Reshaping an antibody against Staphylococcus ComK

The target is the competence protein ComK from Staphylococcus, or possibly one domain of it, and the binder is an antibody Fv.

Target sequence: MTPIAKLLYFKSVIGPENLTISQFTTHQFTYPSTINNTLHYFLETHQKSYTLQIKQARQILKIRKFVPIYVKKDIILFPLKTQRAPIQYYINAHMITGLKSQGPQTIIFFENGFHITN

Starting design: VH: DVKLQESGGGLVQPGGSLKLSCAASGFTFSDYFMSWVRQTPEKRLEWVAYIFPSGRFTYYPDTVKGRFTISRDNAKNTLYLQMNSLKEDTAMYYCARGSEFMESPNLFDVWGAGTTVTVSS VL: DIQMTQSPSSLSASLGGKVTITCKASQDIFNNVAWYQHKPGKGPRLLIHYGSTLQPGIPSRFSGSGSGRDYSFSISNLEPEDIATYYCLQYYGRATFGGGTKLEIK

The predicted pose of the binder on its target:
């Protein structure tokens, strides 16, 4: 049985060249773009608009900051950042299996055994 | 059959300009990342530009940034490279098809035969 | 930028033999390595991507392996048509190529 690729997260890599790590269950690569531009393109490939998705989520959830992005039934992207930093991740909530506190940090676990520390 | 055909190469003086074209056929051009890659006289392969399927985002290494402009016309299935302020840019220039979304845009699965650009005084 | 160090720069081998070419990346590239064959007058031909996956129509005598930073490419049962220059590519980040390996059949 061939494993099906499922999106886990986008991660921002800030530097001389802004890159976005795209992590799937089966593979990882980078887009040569900022995390916001990558997200906009990802939404376009699913016939969604960033502006519309943000507007709809704000209306439904009554929130103004850290607005989750609905893409489709198994992809809902939540922004993640430290207190004073730009958004560092968009994580797919559908793929999260657990959380663990480790001092001031949180470890986020995914279905395939991958984790990130925030 | 997927086909890429470059044109527009030639001899140019330092400081000059040249515009390359690449005609694409046999696939849905607007679904793919596209790139230009060059082979130097020393036989090294160097990426010189990427463009997203929609054409909205473009990327360049520092060696050509500000001098080269990649563009695409999805209605004509054509990729372009405008090269200005030419200097150490003598190479064979290849048009290369990248991926569709969900795969790395930096993998090139189909290439043209190339067009030669020579910069000499 | 991610550097790809390709070895050797040239090879000479007999028909029916086997050769191995290596590429070492300056960081982990998570199997985002491809191998190309390049002949004069033609564009490069993609043989293998994602470490070991053969492109359609590529004979199984071409193979790839490796992980992390260390990757290998092999040609077995060498044929005259295999005379070419071979390049590795990492595509985890901005595309960078190895320096190439010129293969000759003696």

The site runs along a strand, Q28 to Y31, takes in the loops at either end and continues onto a helix bearing N37, Y41 and F42. Binder residues carry H: for the heavy chain or L: for the light, numbered sequentially along each chain; residues without a prefix are the target's. All structures and binding effects here come from computation, and none is measured. Each round makes a pair of replacements in the running best, so neither can claim the result alone.

Round 1 tries H:F33Y + L:Y50H. If these replacements were made, predicted binding would be badly compromised. H:F33, in CDR-H1, rests against Y31 and Y41, while L:Y50, in CDR-L2, lies against H27 and hydrogen bonds to the backbone of T26. The variant has no reliable pose. An added hydroxyl might crowd the target's tyrosines, and histidine might fall short of T26.

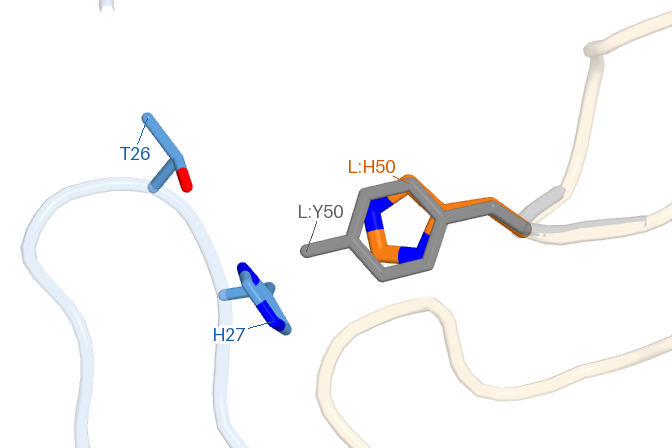
L:Y50H beside T26 and H27, with the old side chain gray, the new one orange and target residues blue. Only one of the repeated predictions is pictured each time, with dashes for its possible hydrogen bonds; some don't hold up in repeat predictions, and the text doesn't count them.

In round 2, H:F57A + L:F30L leaves the antibody a weaker predicted binder. The original rings lie against N37, from CDR-H2, and Q28, from CDR-L1. The model cannot place the variant with confidence, but both replacements remove a flat face that can cover a polar side chain.

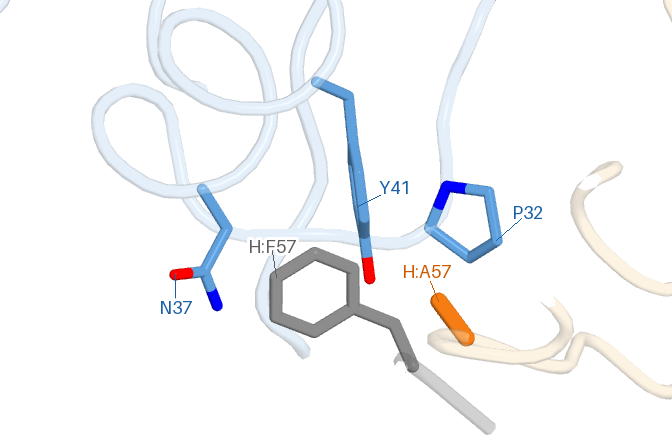
H:F57A near P32, N37 and Y41.

Round 3 brings H:M102F + L:Y92W, which is predicted to improve binding. In CDR-H3, phenylalanine keeps methionine's contact with F24 and its backbone hydrogen bond to H27. In CDR-L3, tryptophan preserves tyrosine's packing along Q28, F29 and T30 and its hydrogen bonds to Q28 and T30, and also reaches I21. H:F101 loses touch with Y31, but the extra nonpolar coverage plausibly outweighs that. This becomes the running best.

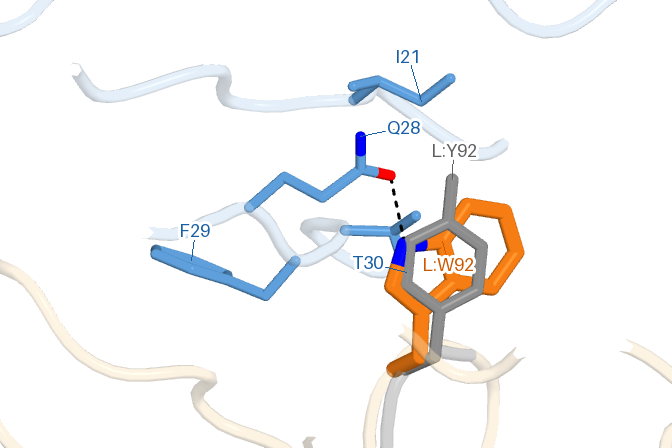
L:Y92W with I21, Q28, F29 and T30.

Round 4 tests H:F52Y + L:Y50T, and the interaction with the target is predicted to suffer greatly. H:F52, in CDR-H2, sits against S33 and Y41, and gains only a hydroxyl. Threonine is much shorter than L:Y50 and may lose its hold on T26 and H27. With no dependable pose, that remains a guess.

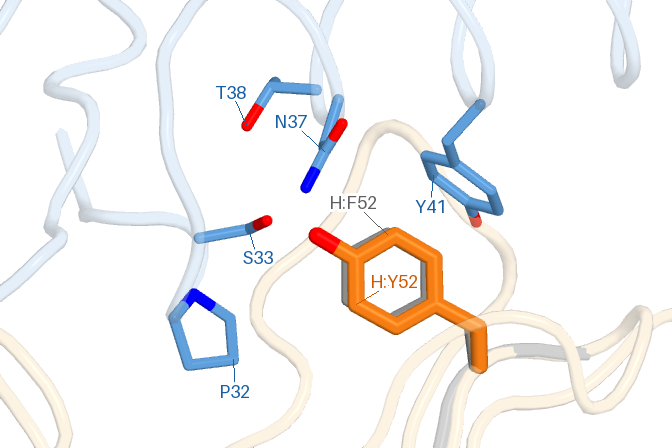
H:F52Y among P32, S33, N37, T38 and Y41.

If round 5's H:S104F + L:R94N were made, modelled binding would be severely compromised. The small H:S104 in CDR-H3 tucks against F29, and L:R94 in CDR-L3 forms a salt bridge with E17. No convincing pose emerges. Phenylalanine may be too bulky for the serine's place, and asparagine cannot supply arginine's charge.

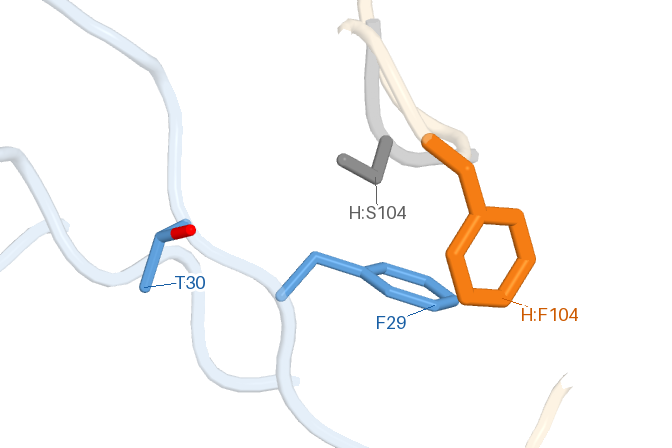
H:S104F next to F29 and T30.

Round 6, L:Y50E + L:R94T, gives a binder predicted to be weaker. Glutamate loses the hydrogen bond to T26 and only grazes H27. Threonine gives up E17 without finding another steady partner. Across the interface, H:F101 picks up Y31 and T38, but H:F33 slips off Y41 and H:F102 off F24. Both new side chains seem to surrender contact and offer little in return.

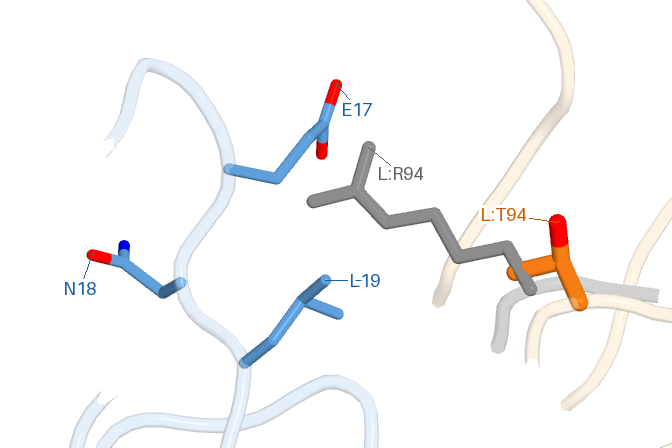
L:R94T near E17, N18 and L19.

In round 7, H:F52T + H:E103V is expected to impair binding. Threonine makes no lasting contact where the ring met S33 and Y41. At position 103 in CDR-H3, glutamate only brushes F29, and valine only brushes F29 and H27. H:F101 regains Y31, but the lost reach toward the helix looks the likelier influence.

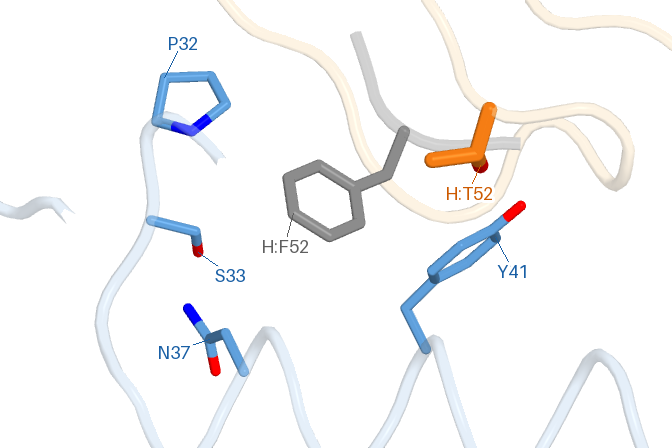
H:F52T with P32, S33, N37 and Y41.

Round 8 makes H:Y59F + H:F102L, and the interaction is expected to suffer. At position 59 in CDR-H2, phenylalanine sits more firmly on P32 than tyrosine did. Leucine keeps F24 and adds F42, but the backbone hydrogen bond to H27 goes. Elsewhere, H:F33 loses Y41 and H:F52 loses S33, while H:S54 gains Y41 and H:F101 gains Y31. This mixed exchange offers no clear explanation.

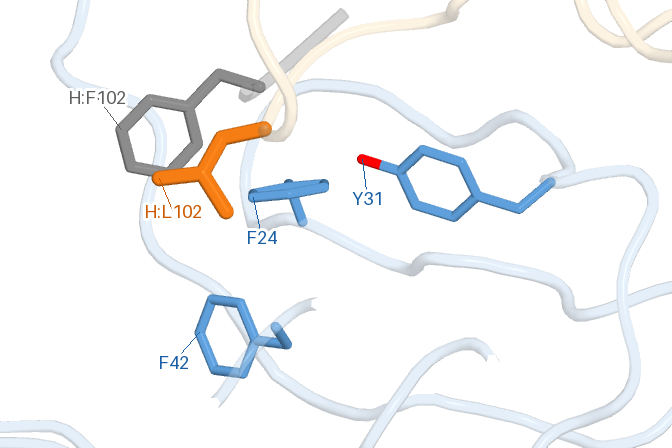
H:F102L with F24, Y31 and F42.

If H:F101P + H:S104D were made, as in round 9, computed binding would be heavily compromised. H:F101 lies on the helix at F42, T45 and H46, and H:S104 meets F29. The variant's pose is uncertain. Proline could distort CDR-H3, and aspartate would put a charge against an aromatic ring.

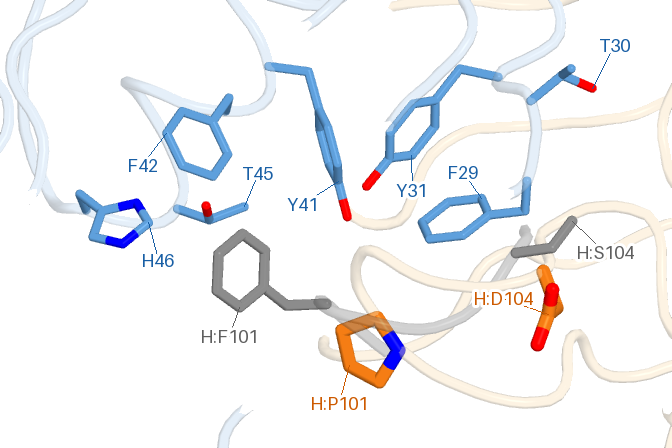
H:F101P + H:S104D with F29, Y31, F42, T45 and H46.

Round 10's H:F57S + H:E103I leaves a weaker binder, by prediction. Serine scarcely reaches N37, which the ring covered, and isoleucine only skims H27 and F29. H:F52 loses S33 and L:W92 its hydrogen bond to Q28, though H:F101 recovers Y31. As in round 2, shrinking position 57 accompanies a decline, suggesting that the cover over N37 matters.

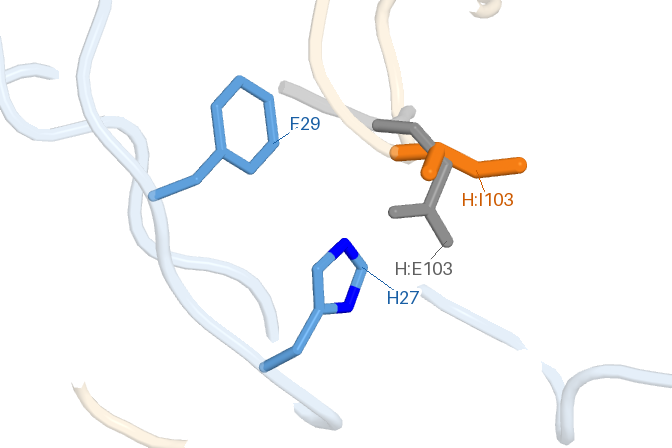
H:E103I beside H27 and F29.

In round 11, H:F101K + L:R94L is predicted to improve binding. Position 101 trades its packing on F42, T45 and H46 for hydrogen bonds from its backbone to Y31 and Y41. Leucine abandons the E17 salt bridge and settles against L19 and P32. So the salt bridge appears dispensable, perhaps because leucine offers nonpolar contact that asparagine and threonine cannot. Lysine may help by letting the loop sit differently, as its charge has no evident partner. The pair joins the running best.

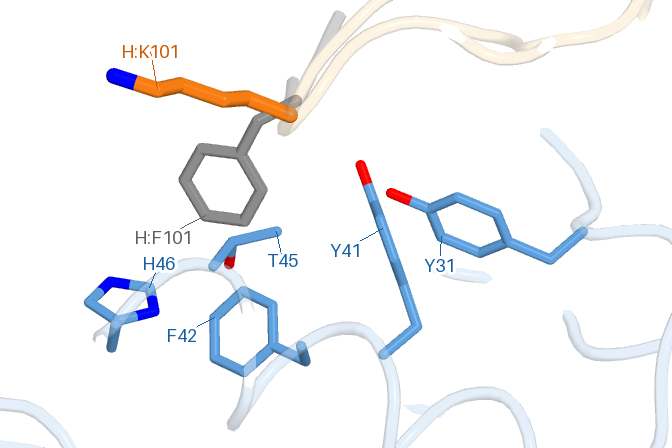
H:F101K with Y31, Y41, F42, T45 and H46.

Round 12 tries H:F57Y + H:E103G, and the modelled interaction suffers sharply. Tyrosine stays on N37 and adds a hydrogen bond to it, but loses phenylalanine's contact with H40. H:E103 has by now settled against H27, whereas glycine merely grazes F29. The backbone bonds from H:K101 to Y31 and H:F102 to H27 vanish, as does the contact of H:F52 with S33, although L:Y50 gains T26. Glycine may loosen CDR-H3 more than a new hydrogen bond can repay.

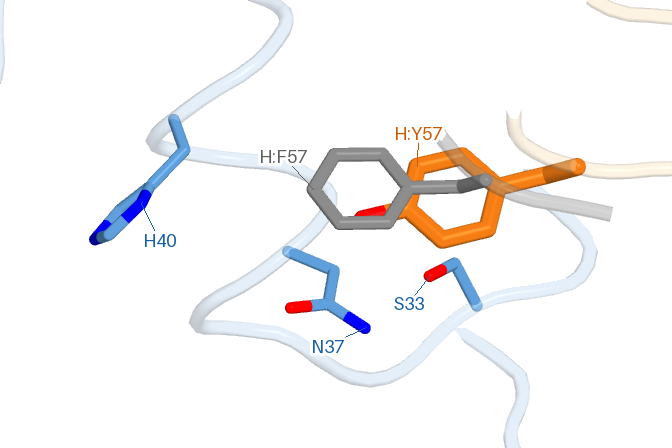
H:F57Y near S33, N37 and H40.

If round 13's H:P53W + L:W92S were made, predicted binding would be deeply compromised. H:P53, in CDR-H2, touches Y41, and L:W92 spans I21 and the strand from Q28 to T30. There is no trustworthy pose to inspect. Serine could not cover that much surface, and tryptophan may not fit where the compact proline sits.

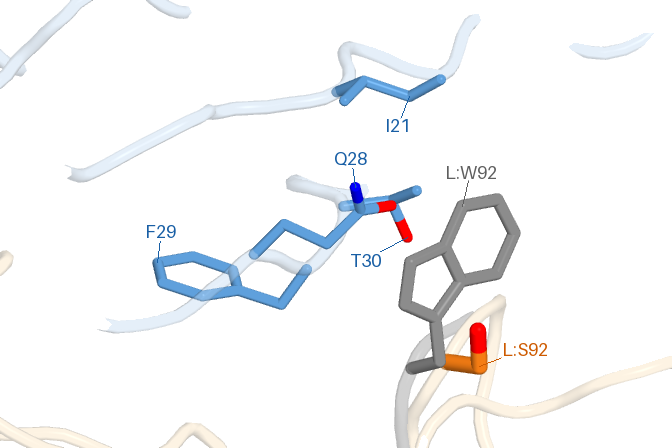
L:W92S with I21, Q28, F29 and T30.

In round 14, H:Y50R + H:Y59W leaves a far weaker predicted binder. Both CDR-H2 tyrosines lie against P32, and H:Y59 also meets N18. Arginine finds no stable contact, and tryptophan keeps only P32. The binder shifts: H:F102 gains Y31 and T45, but H:F33 and H:K101 lose their links to Y41, and H:F52 loses S33. Aromatic rings pair well with proline, so swapping one for a charge may unseat this region.

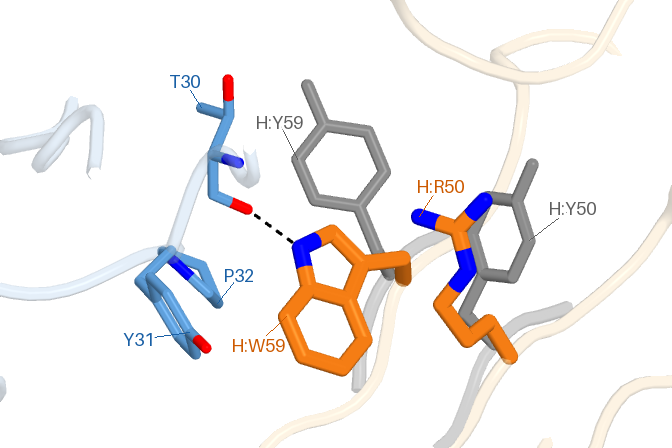
H:Y59W + H:Y50R around T30, Y31 and P32.

Round 15 introduces H:F52R + L:G93I, which is expected to strengthen binding. Phenylalanine lay against P32, S33 and Y41; arginine keeps Y41 and hydrogen bonds to S33 and N37. In CDR-L3, glycine hardly met T30, while isoleucine reaches L19. H:Y59 gains a hydrogen bond to S33, and H:F102 extends to F10 and S22. These gains seem to outweigh losing the salt bridge from H:R56 to E44 and the backbone bonds from H:K101 to Y31 and H:F102 to H27. This is the new running best.

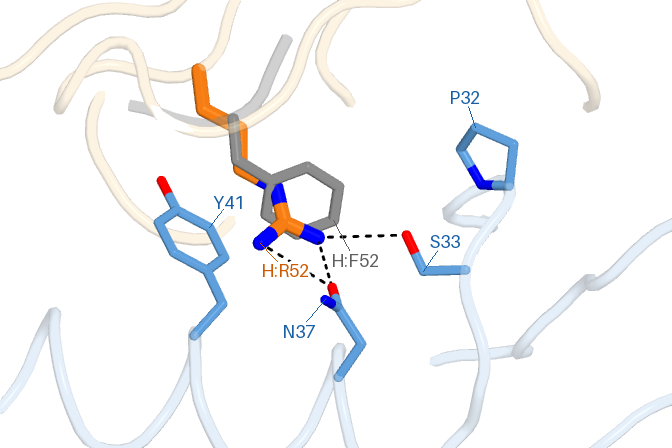
H:F52R with P32, S33, N37 and Y41.

Round 16 tests H:R52Y + L:Y50L, and the predicted interaction is essentially unaffected. Tyrosine keeps Y41 but drops the hydrogen bonds to S33 and N37, while H:Y59 gains one to the backbone of P32. Leucine rests on H27 just as L:Y50 does. Arginine's bonds therefore look optional. Tyrosine at 52 is also tolerated here, which casts suspicion on L:Y50T in round 4, though the background differs. The running best stays.

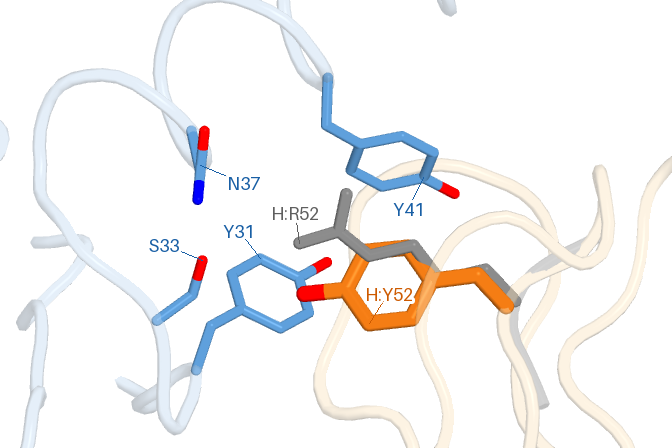
H:R52Y near Y31, S33, N37 and Y41.

If round 17's H:R52N + H:F102L were made, modelled binding would be greatly compromised. Asparagine retains Y41 but not the bonds to S33 and N37. H:F102 now nestles among F10, S22, F24, F29, Y31, T38, Y41 and F42, of which leucine reaches only F24 and F42. H:E103 loses a backbone bond to Y31, though H:R56 recovers E44. Since round 16 shed the same bonds at position 52 without penalty, the underfilled aromatic pocket is the likelier cause.

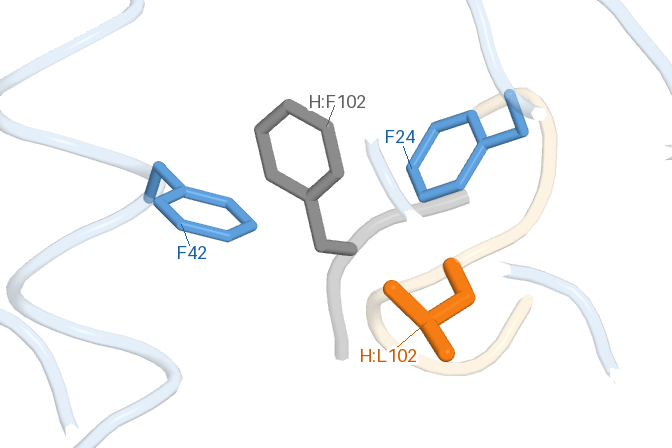
H:F102L with F24 and F42.

The overall best is the round 15 design, carrying H:F52R + H:F101K + H:M102F + L:Y92W + L:G93I + L:R94L. It has a confidently modelled interface and is predicted to bind far better than the start.

Final design: VH: DVKLQESGGGLVQPGGSLKLSCAASGFTFSDYFMSWVRQTPEKRLEWVAYIRPSGRFTYYPDTVKGRFTISRDNAKNTLYLQMNSLKEDTAMYYCARGSEKFESPNLFDVWGAGTTVTVSS VL: DIQMTQSPSSLSASLGGKVTITCKASQDIFNNVAWYQHKPGKGPRLLIHYGSTLQPGIPSRFSGSGSGRDYSFSISNLEPEDIATYYCLQYWILATFGGGTKLEIK

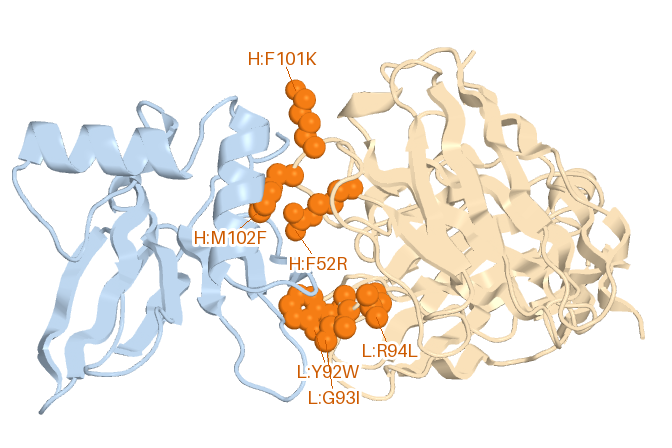
The final complex, with the target pale blue, the binder pale orange and the changed side chains as orange spheres.

For this target, the predictions favor broad nonpolar coverage: phenylalanine at H:102 in the aromatic pocket, tryptophan at L:92 across I21 and the strand, and aliphatic side chains at L:93 and L:94 against L19 and P32. H:52 suits a large side chain on Y41, either arginine or tyrosine, and L:50 accepts tyrosine or leucine against H27. Around these, they favor keeping H:F33 and H:P53 on Y41, H:F57 on N37, L:F30 on Q28, and the tyrosines H:Y50 and H:Y59 by P32. In CDR-H3, they favor lysine at H:101, with its backbone bonded to Y41, glutamate at H:103 bonded to H27, and a small serine at H:104.

With the caution that every change was tested in a pair, the predictions argue against shrinking H:52, H:57, H:102 or L:92, putting smaller polar residues at L:50 or L:94, adding bulk or charge at H:104, and placing proline at H:101 or glycine at H:103. The salt bridges to E17 and E44 appear expendable when closer packing takes their place.